# Mutating an antibody Fv against a sulfur relay protein

The target was the TusE/DsrC/DsvC family sulfur relay protein from Desulforegula conservatrix.

Target sequence (residues unprefixed): MATNVDFQGKTFVVDEDGFLEDFNTYTAEWVDYCKKEEGIETLSDEHWQVINVLQDYYKKNGIAPMVRVLSKLTGFKLKHIYELFPSGPGKGACKMAGLPKPTGCV

Starting Fv (heavy H: and light L:, each numbered sequentially): VH: EVQLVESGGGLVQPGGSLRLSCAASGFKIILYSMNWVRQAPGKGLEWVANIQSLFGDVYYVDSVRGRFTISRDNAKNSLYLQMNSLRAEDTAVYYCAREALGPRVDYYTRFEYWGQGTLVTVSS VL: DIQMTQSPSTLSASVGDRVTITCRASQSINDYLAWYQQKPRKAPKLLIYKASSLESGVPSRFSGSGSGTEFTLTISSLQPDDFATYYCQQYSSIPTTFGGGTKVEIK

All structures and binding changes were computed predictions, not measurements.

## Variant 1: H:Y32->Q, H:R104->E

H:Y32 in CDR-H1 hydrogen-bonded to target Q49, while H:R104 in CDR-H3 lay against N52 and formed a salt bridge with D56. The predicted effect of mutating both was detrimental, so the starting design remained the reference.

The glutamine only grazed Q49, and the glutamate held no lasting contact, plausibly repelled by D56. New polar contacts elsewhere did not compensate.

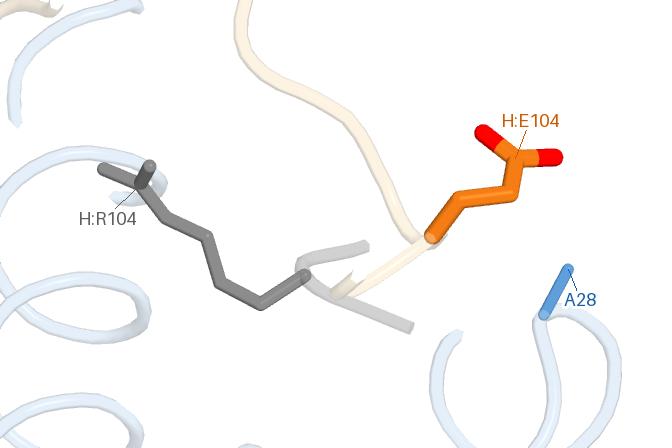
H:R104->E near target A28, with the old binder overlaid on the new pose (old side chain gray, new orange, target blue). These views use one predicted model apiece and draw its polar contacts as dashes; the text follows the consensus of the predictions, so the two can differ.

## Variant 2: H:K28->R, H:T109->H

H:K28 in CDR-H1 brushed target residues K72 to G75; H:T109 had no stable contact. With these mutations, the reference was predicted to be outperformed, and both were kept.

H:R28 hydrogen-bonded to the backbone of L73 and T74, while H:H109 stayed unengaged. Arginine may suit the exposed carbonyls at this helix end, though it was not tested alone.

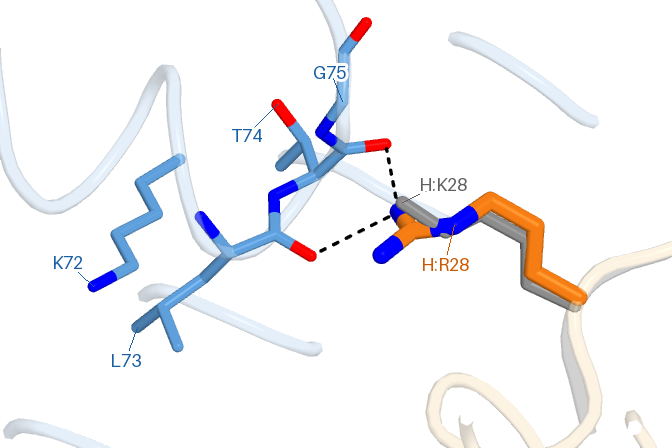
H:K28->R beside target K72, L73, T74 and G75.

## Variant 3: H:L54->S, H:L101->F

H:L54 in CDR-H2 rested on target V53, D56 and L73, and H:L101 in CDR-H3 on W48 and Q49. Against the reference, the pair sharply lowered predicted affinity and was dropped.

No reliable pose emerged. Serine probably gave up hydrophobic contact, and phenylalanine may have been too bulky.

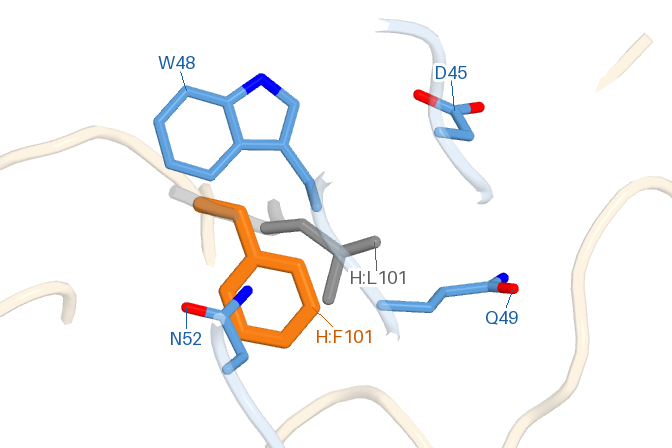
H:L101->F with target D45, W48, Q49 and N52.

## Variant 4: H:S53->D, H:P103->R, H:D106->E

H:S53 hydrogen-bonded to target D56, H:P103 sat against Y26 and W48, and H:D106 had no consistent partner. This variant showed greatly reduced modelled binding and was discarded.

H:R103 kept W48 and formed a salt bridge with D45, while H:E106 remained free. However, H:D53 put a negative charge beside D56, a likely penalty.

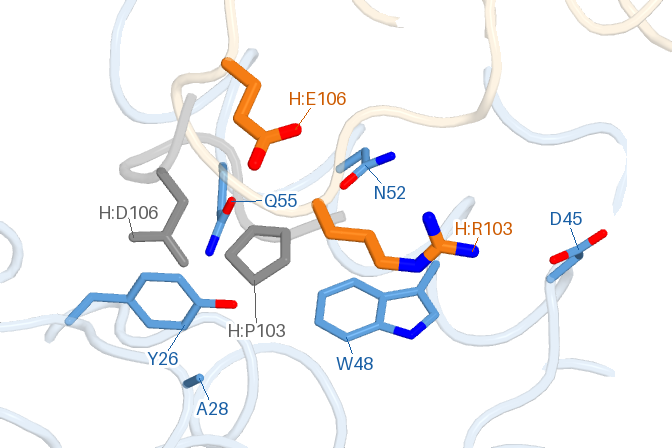
H:P103->R and H:D106->E with target Y26, D45 and W48.

## Variant 5: H:I29->L, H:S33->D

Neither original CDR-H1 residue steadily touched the target. The Fv carrying both mutations underperformed the reference in predicted binding and was set aside.

The replacements made no lasting contact either. H:L101 gained contact with D45, while H:G102 lost its backbone hydrogen bond to N52, suggesting an indirect shift in CDR-H3.

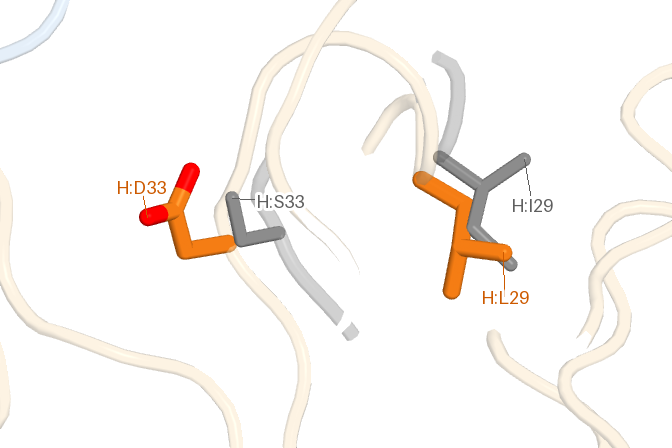
H:I29->L and H:S33->D, with no target residue close enough to draw.

## Variant 6: H:S33->P, L:P95->F

H:S33 and the CDR-L3 residue L:P95 both lacked stable target contacts. As a result of their replacement, predicted affinity was gained, and this became the reference.

Neither new residue engaged the target, so the contacts did not explain the gain.

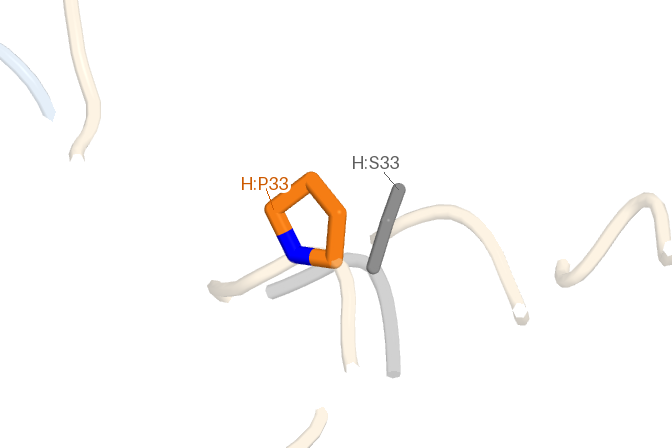
H:S33->P, with no target residue in drawing range.

## Variant 7: H:R28->S, H:G102->T, H:P103->L

H:R28 bonded to the target backbone at L73 and T74, the H:G102 backbone bonded to N52, and H:P103 touched A28 and W48. The computed effect on binding was strongly detrimental, and the reference stood.

H:L103 reached Y26 and V31 as well, but H:S28 disengaged and H:T102 merely skimmed W48 and N52. The lost hydrogen bonds apparently outweighed the extra packing.

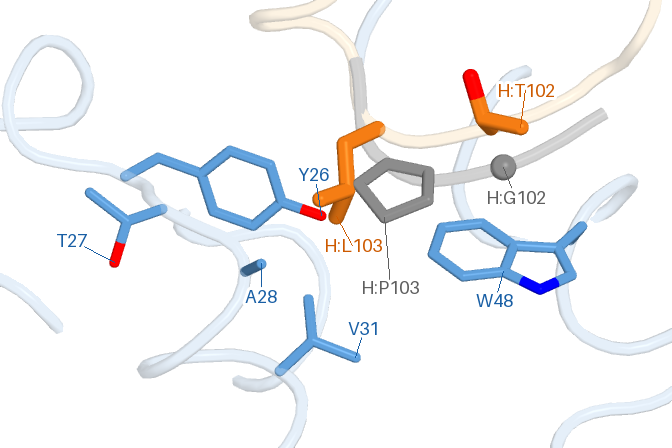
H:P103->L and H:G102->T with target Y26, A28, V31 and W48.

## Variant 8: H:R28->S, H:L31->I

H:R28 held the target backbone at L73 and T74, and nearby H:L31 leaned on Q49 and T74. With both replaced, the reference was expected to remain by far the better binder, and it was retained.

Isoleucine preserved both of leucine's partners, whereas serine lost the backbone bonds. That pointed to the missing arginine, although isoleucine's branching could also have mattered.

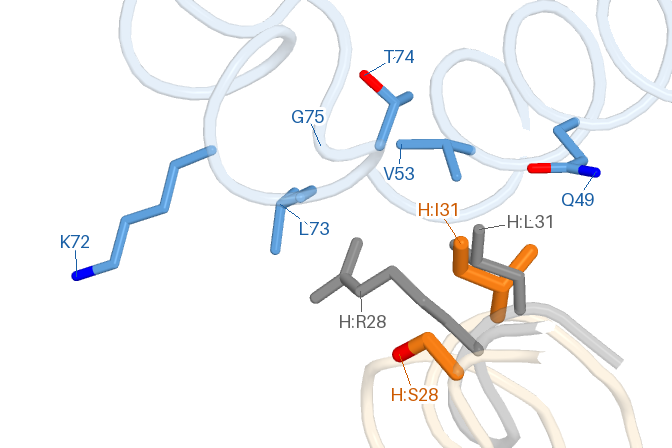
H:L31->I and H:R28->S with target Q49, L73 and T74.

## Variant 9: H:Y32->R, H:R104->L

H:Y32 packed against and hydrogen-bonded to target Q49; H:R104 touched N52 and Q55 and paired with D56. Relative to the reference, these mutations greatly lowered predicted affinity and were rejected.

The complex could not be placed confidently. Leucine cannot form a salt bridge, and arginine was perhaps a poor substitute for the tyrosine ring.

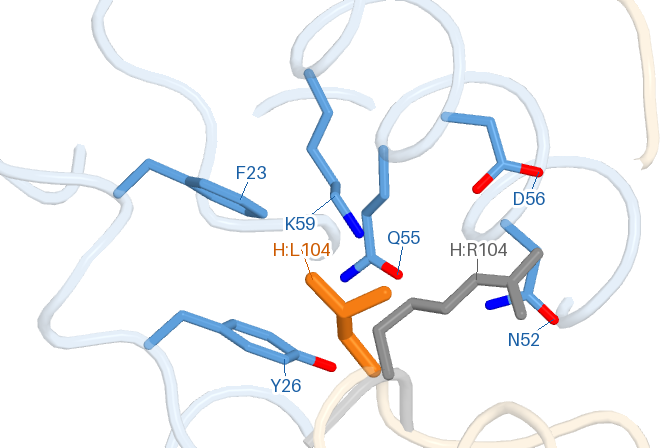
H:R104->L with target Y26, N52, Q55 and D56.

## Variant 10: H:L31->F, H:L101->T

H:L31 contacted target Q49 and T74, and H:L101 contacted W48 and Q49. The variant showed much weaker predicted binding and was not kept.

H:F31 added V53 and L73, but H:T101 retained only W48. Hydrogen bonds from H:R28 to L73 and H:G102 to N52 also vanished, so the altered bulk may have unseated neighboring residues.

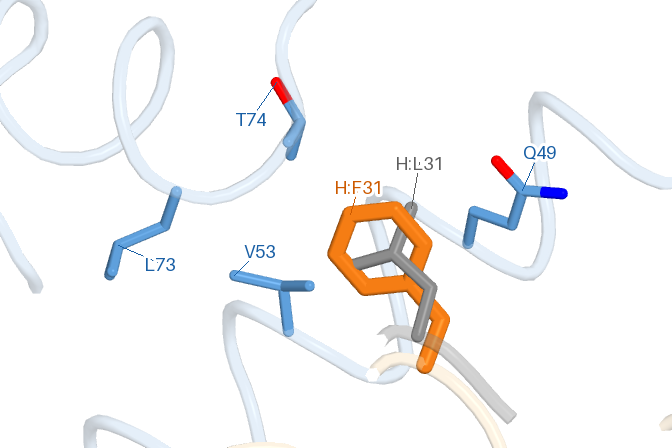
H:L31->F with target Q49, V53, L73 and T74.

## Variant 11: H:L31->Q, H:R104->N, H:V105->H

H:L31 met target Q49 and T74, H:R104 met N52, Q55 and D56, and H:V105 met Y26 and T27. The Fv carrying these mutations fell far below the reference in modelled binding and was dropped.

Its pose was uncertain. Making two hydrophobic contacts polar while removing a salt bridge probably cost too much.

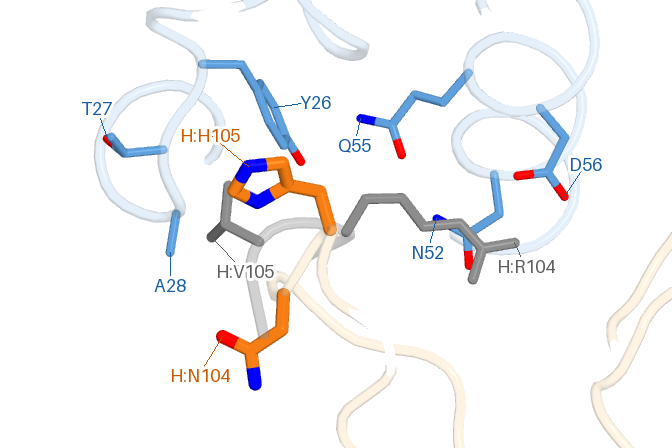
H:V105->H and H:R104->N overlaid on the earlier pose, with target Y26, T27, N52 and D56.

## Variant 12: H:S53->A, H:Y108->D, L:Y91->T

H:S53 hydrogen-bonded to target D56, while neither CDR3 tyrosine had a steady contact. These mutations brought a gain in predicted affinity, and all three were carried forward.

H:A53 scarcely reached D56, and the other two stayed unengaged. The serine's bond appeared dispensable here, but the contacts left the improvement unexplained.

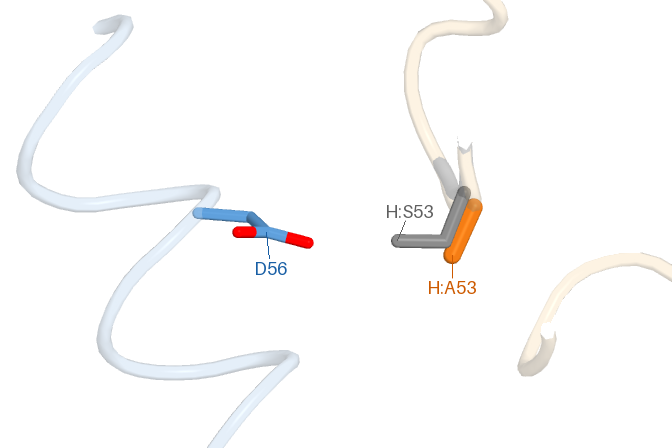
H:S53->A beside target D56.

## Variant 13: H:Y32->K, H:R104->S

H:Y32 still engaged target Q49, and H:R104 still engaged N52, Q55 and D56. The predicted effect of replacing them was severely detrimental, leaving the reference unchanged.

No dependable pose was found. Lysine lacks tyrosine's flat packing surface, and serine was presumably too short to replace arginine.

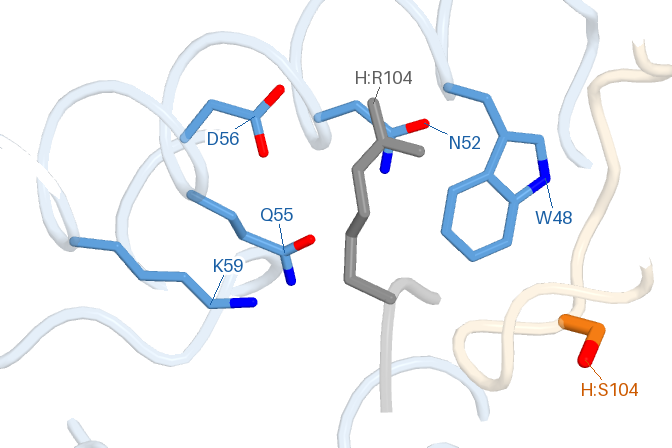
H:R104->S overlaid on the earlier pose, with target N52, Q55 and D56.

## Variant 14: H:E99->T, H:E112->D

In CDR-H3, H:E99 had no stable target contact, and H:E112 sat near the like-charged target D45. With both mutated, the reference was predicted to be surpassed as a binder, and the variant replaced it.

Neither new residue steadily touched the target; reduced repulsion from D45 may have helped. H:L101 gained N52 and H:R104 moved from N52 to Y26, while H:L31 lost T74 and H:R98 lost a salt bridge with D45.

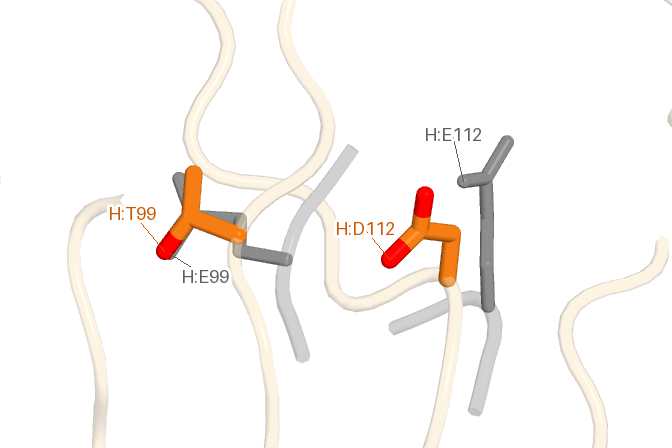
H:E112->D and H:E99->T, with no target residue near enough to show.

## Variant 15: H:L31->R, H:L101->K

Both leucines lay against target Q49, with H:L101 also covering W48 and N52. Compared with the reference, these substitutions steeply lowered computed affinity and were discarded.

The pose was unresolved, possibly because burying charges where leucines had packed was too costly.

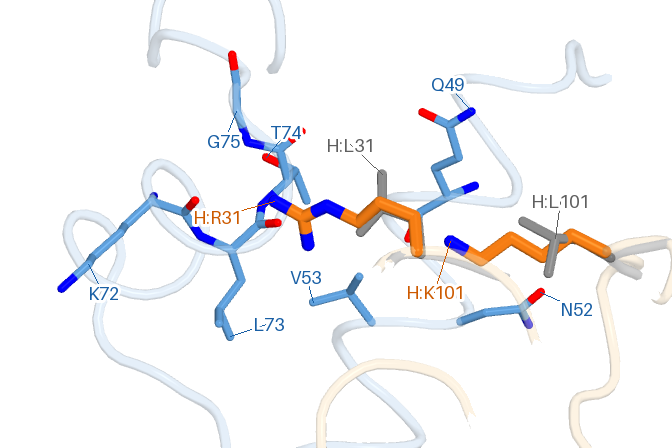
H:L101->K and H:L31->R overlaid on the earlier pose, with target Q49, N52 and T74.

## Variant 16: H:Y32->R, H:F55->D, H:R104->G

H:Y32 bonded to target Q49, H:F55 rested on Y57 and K60, and H:R104 lay against Y26 and bonded to its backbone. The variant showed drastically reduced predicted binding and was rejected.

There was no trustworthy pose to inspect, but losing two aromatic rings and the arginine likely weakened contacts from all three heavy-chain loops.

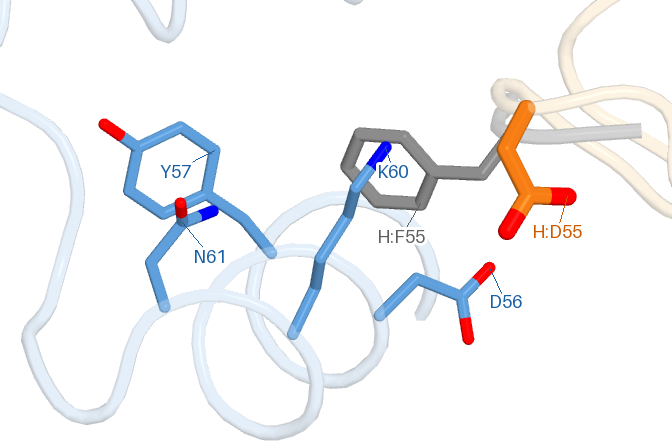
H:F55->D with target D56, Y57, K60 and N61.

## What the predictions favored

Variant 14 was the overall best, with a confident interface and far better predicted binding than the start. It carried H:K28->R, H:S33->P, H:S53->A, H:E99->T, H:Y108->D, H:T109->H, H:E112->D, L:Y91->T and L:P95->F.

Final sequence: VH: EVQLVESGGGLVQPGGSLRLSCAASGFRIILYPMNWVRQAPGKGLEWVANIQALFGDVYYVDSVRGRFTISRDNAKNSLYLQMNSLRAEDTAVYYCARTALGPRVDYDHRFDYWGQGTLVTVSS VL: DIQMTQSPSTLSASVGDRVTITCRASQSINDYLAWYQQKPRKAPKLLIYKASSLESGVPSRFSGSGSGTEFTLTISSLQPDDFATYYCQQTSSIFTTFGGGTKVEIK

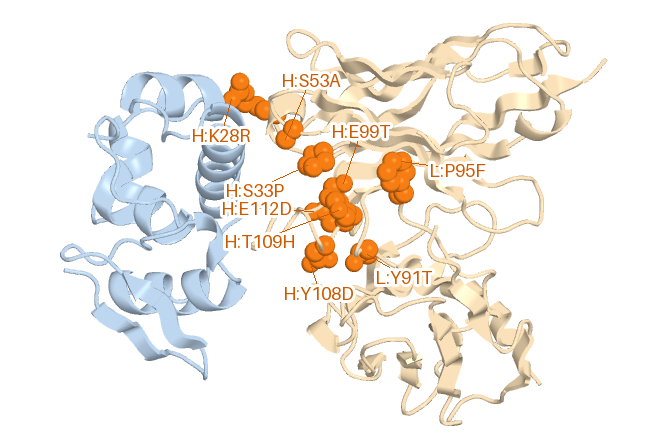
The final complex, with the target pale blue, the binder pale orange and mutated side chains as orange spheres.

The heavy chain carried the interface. The predictions favored leucines at H:31, H:54 and H:101 along the target helix bearing W48, Q49 and V53, with aromatic H:Y32 on Q49 and H:F55 on Y57 and K60. They also favored arginines reaching target backbone: H:R28 at L73 and T74, and H:R104 at Y26. Compact H:G102 and H:P103 supplied backbone bonds to N52 and Y26, and H:D106 paired with K59.

Because mutations always came in groups, these individual preferences were inferences. The predictions argued against acidic residues near target D45 or D56, polar or bulkier replacements for the leucines, shortening either arginine, and adding packing at the expense of backbone hydrogen bonds.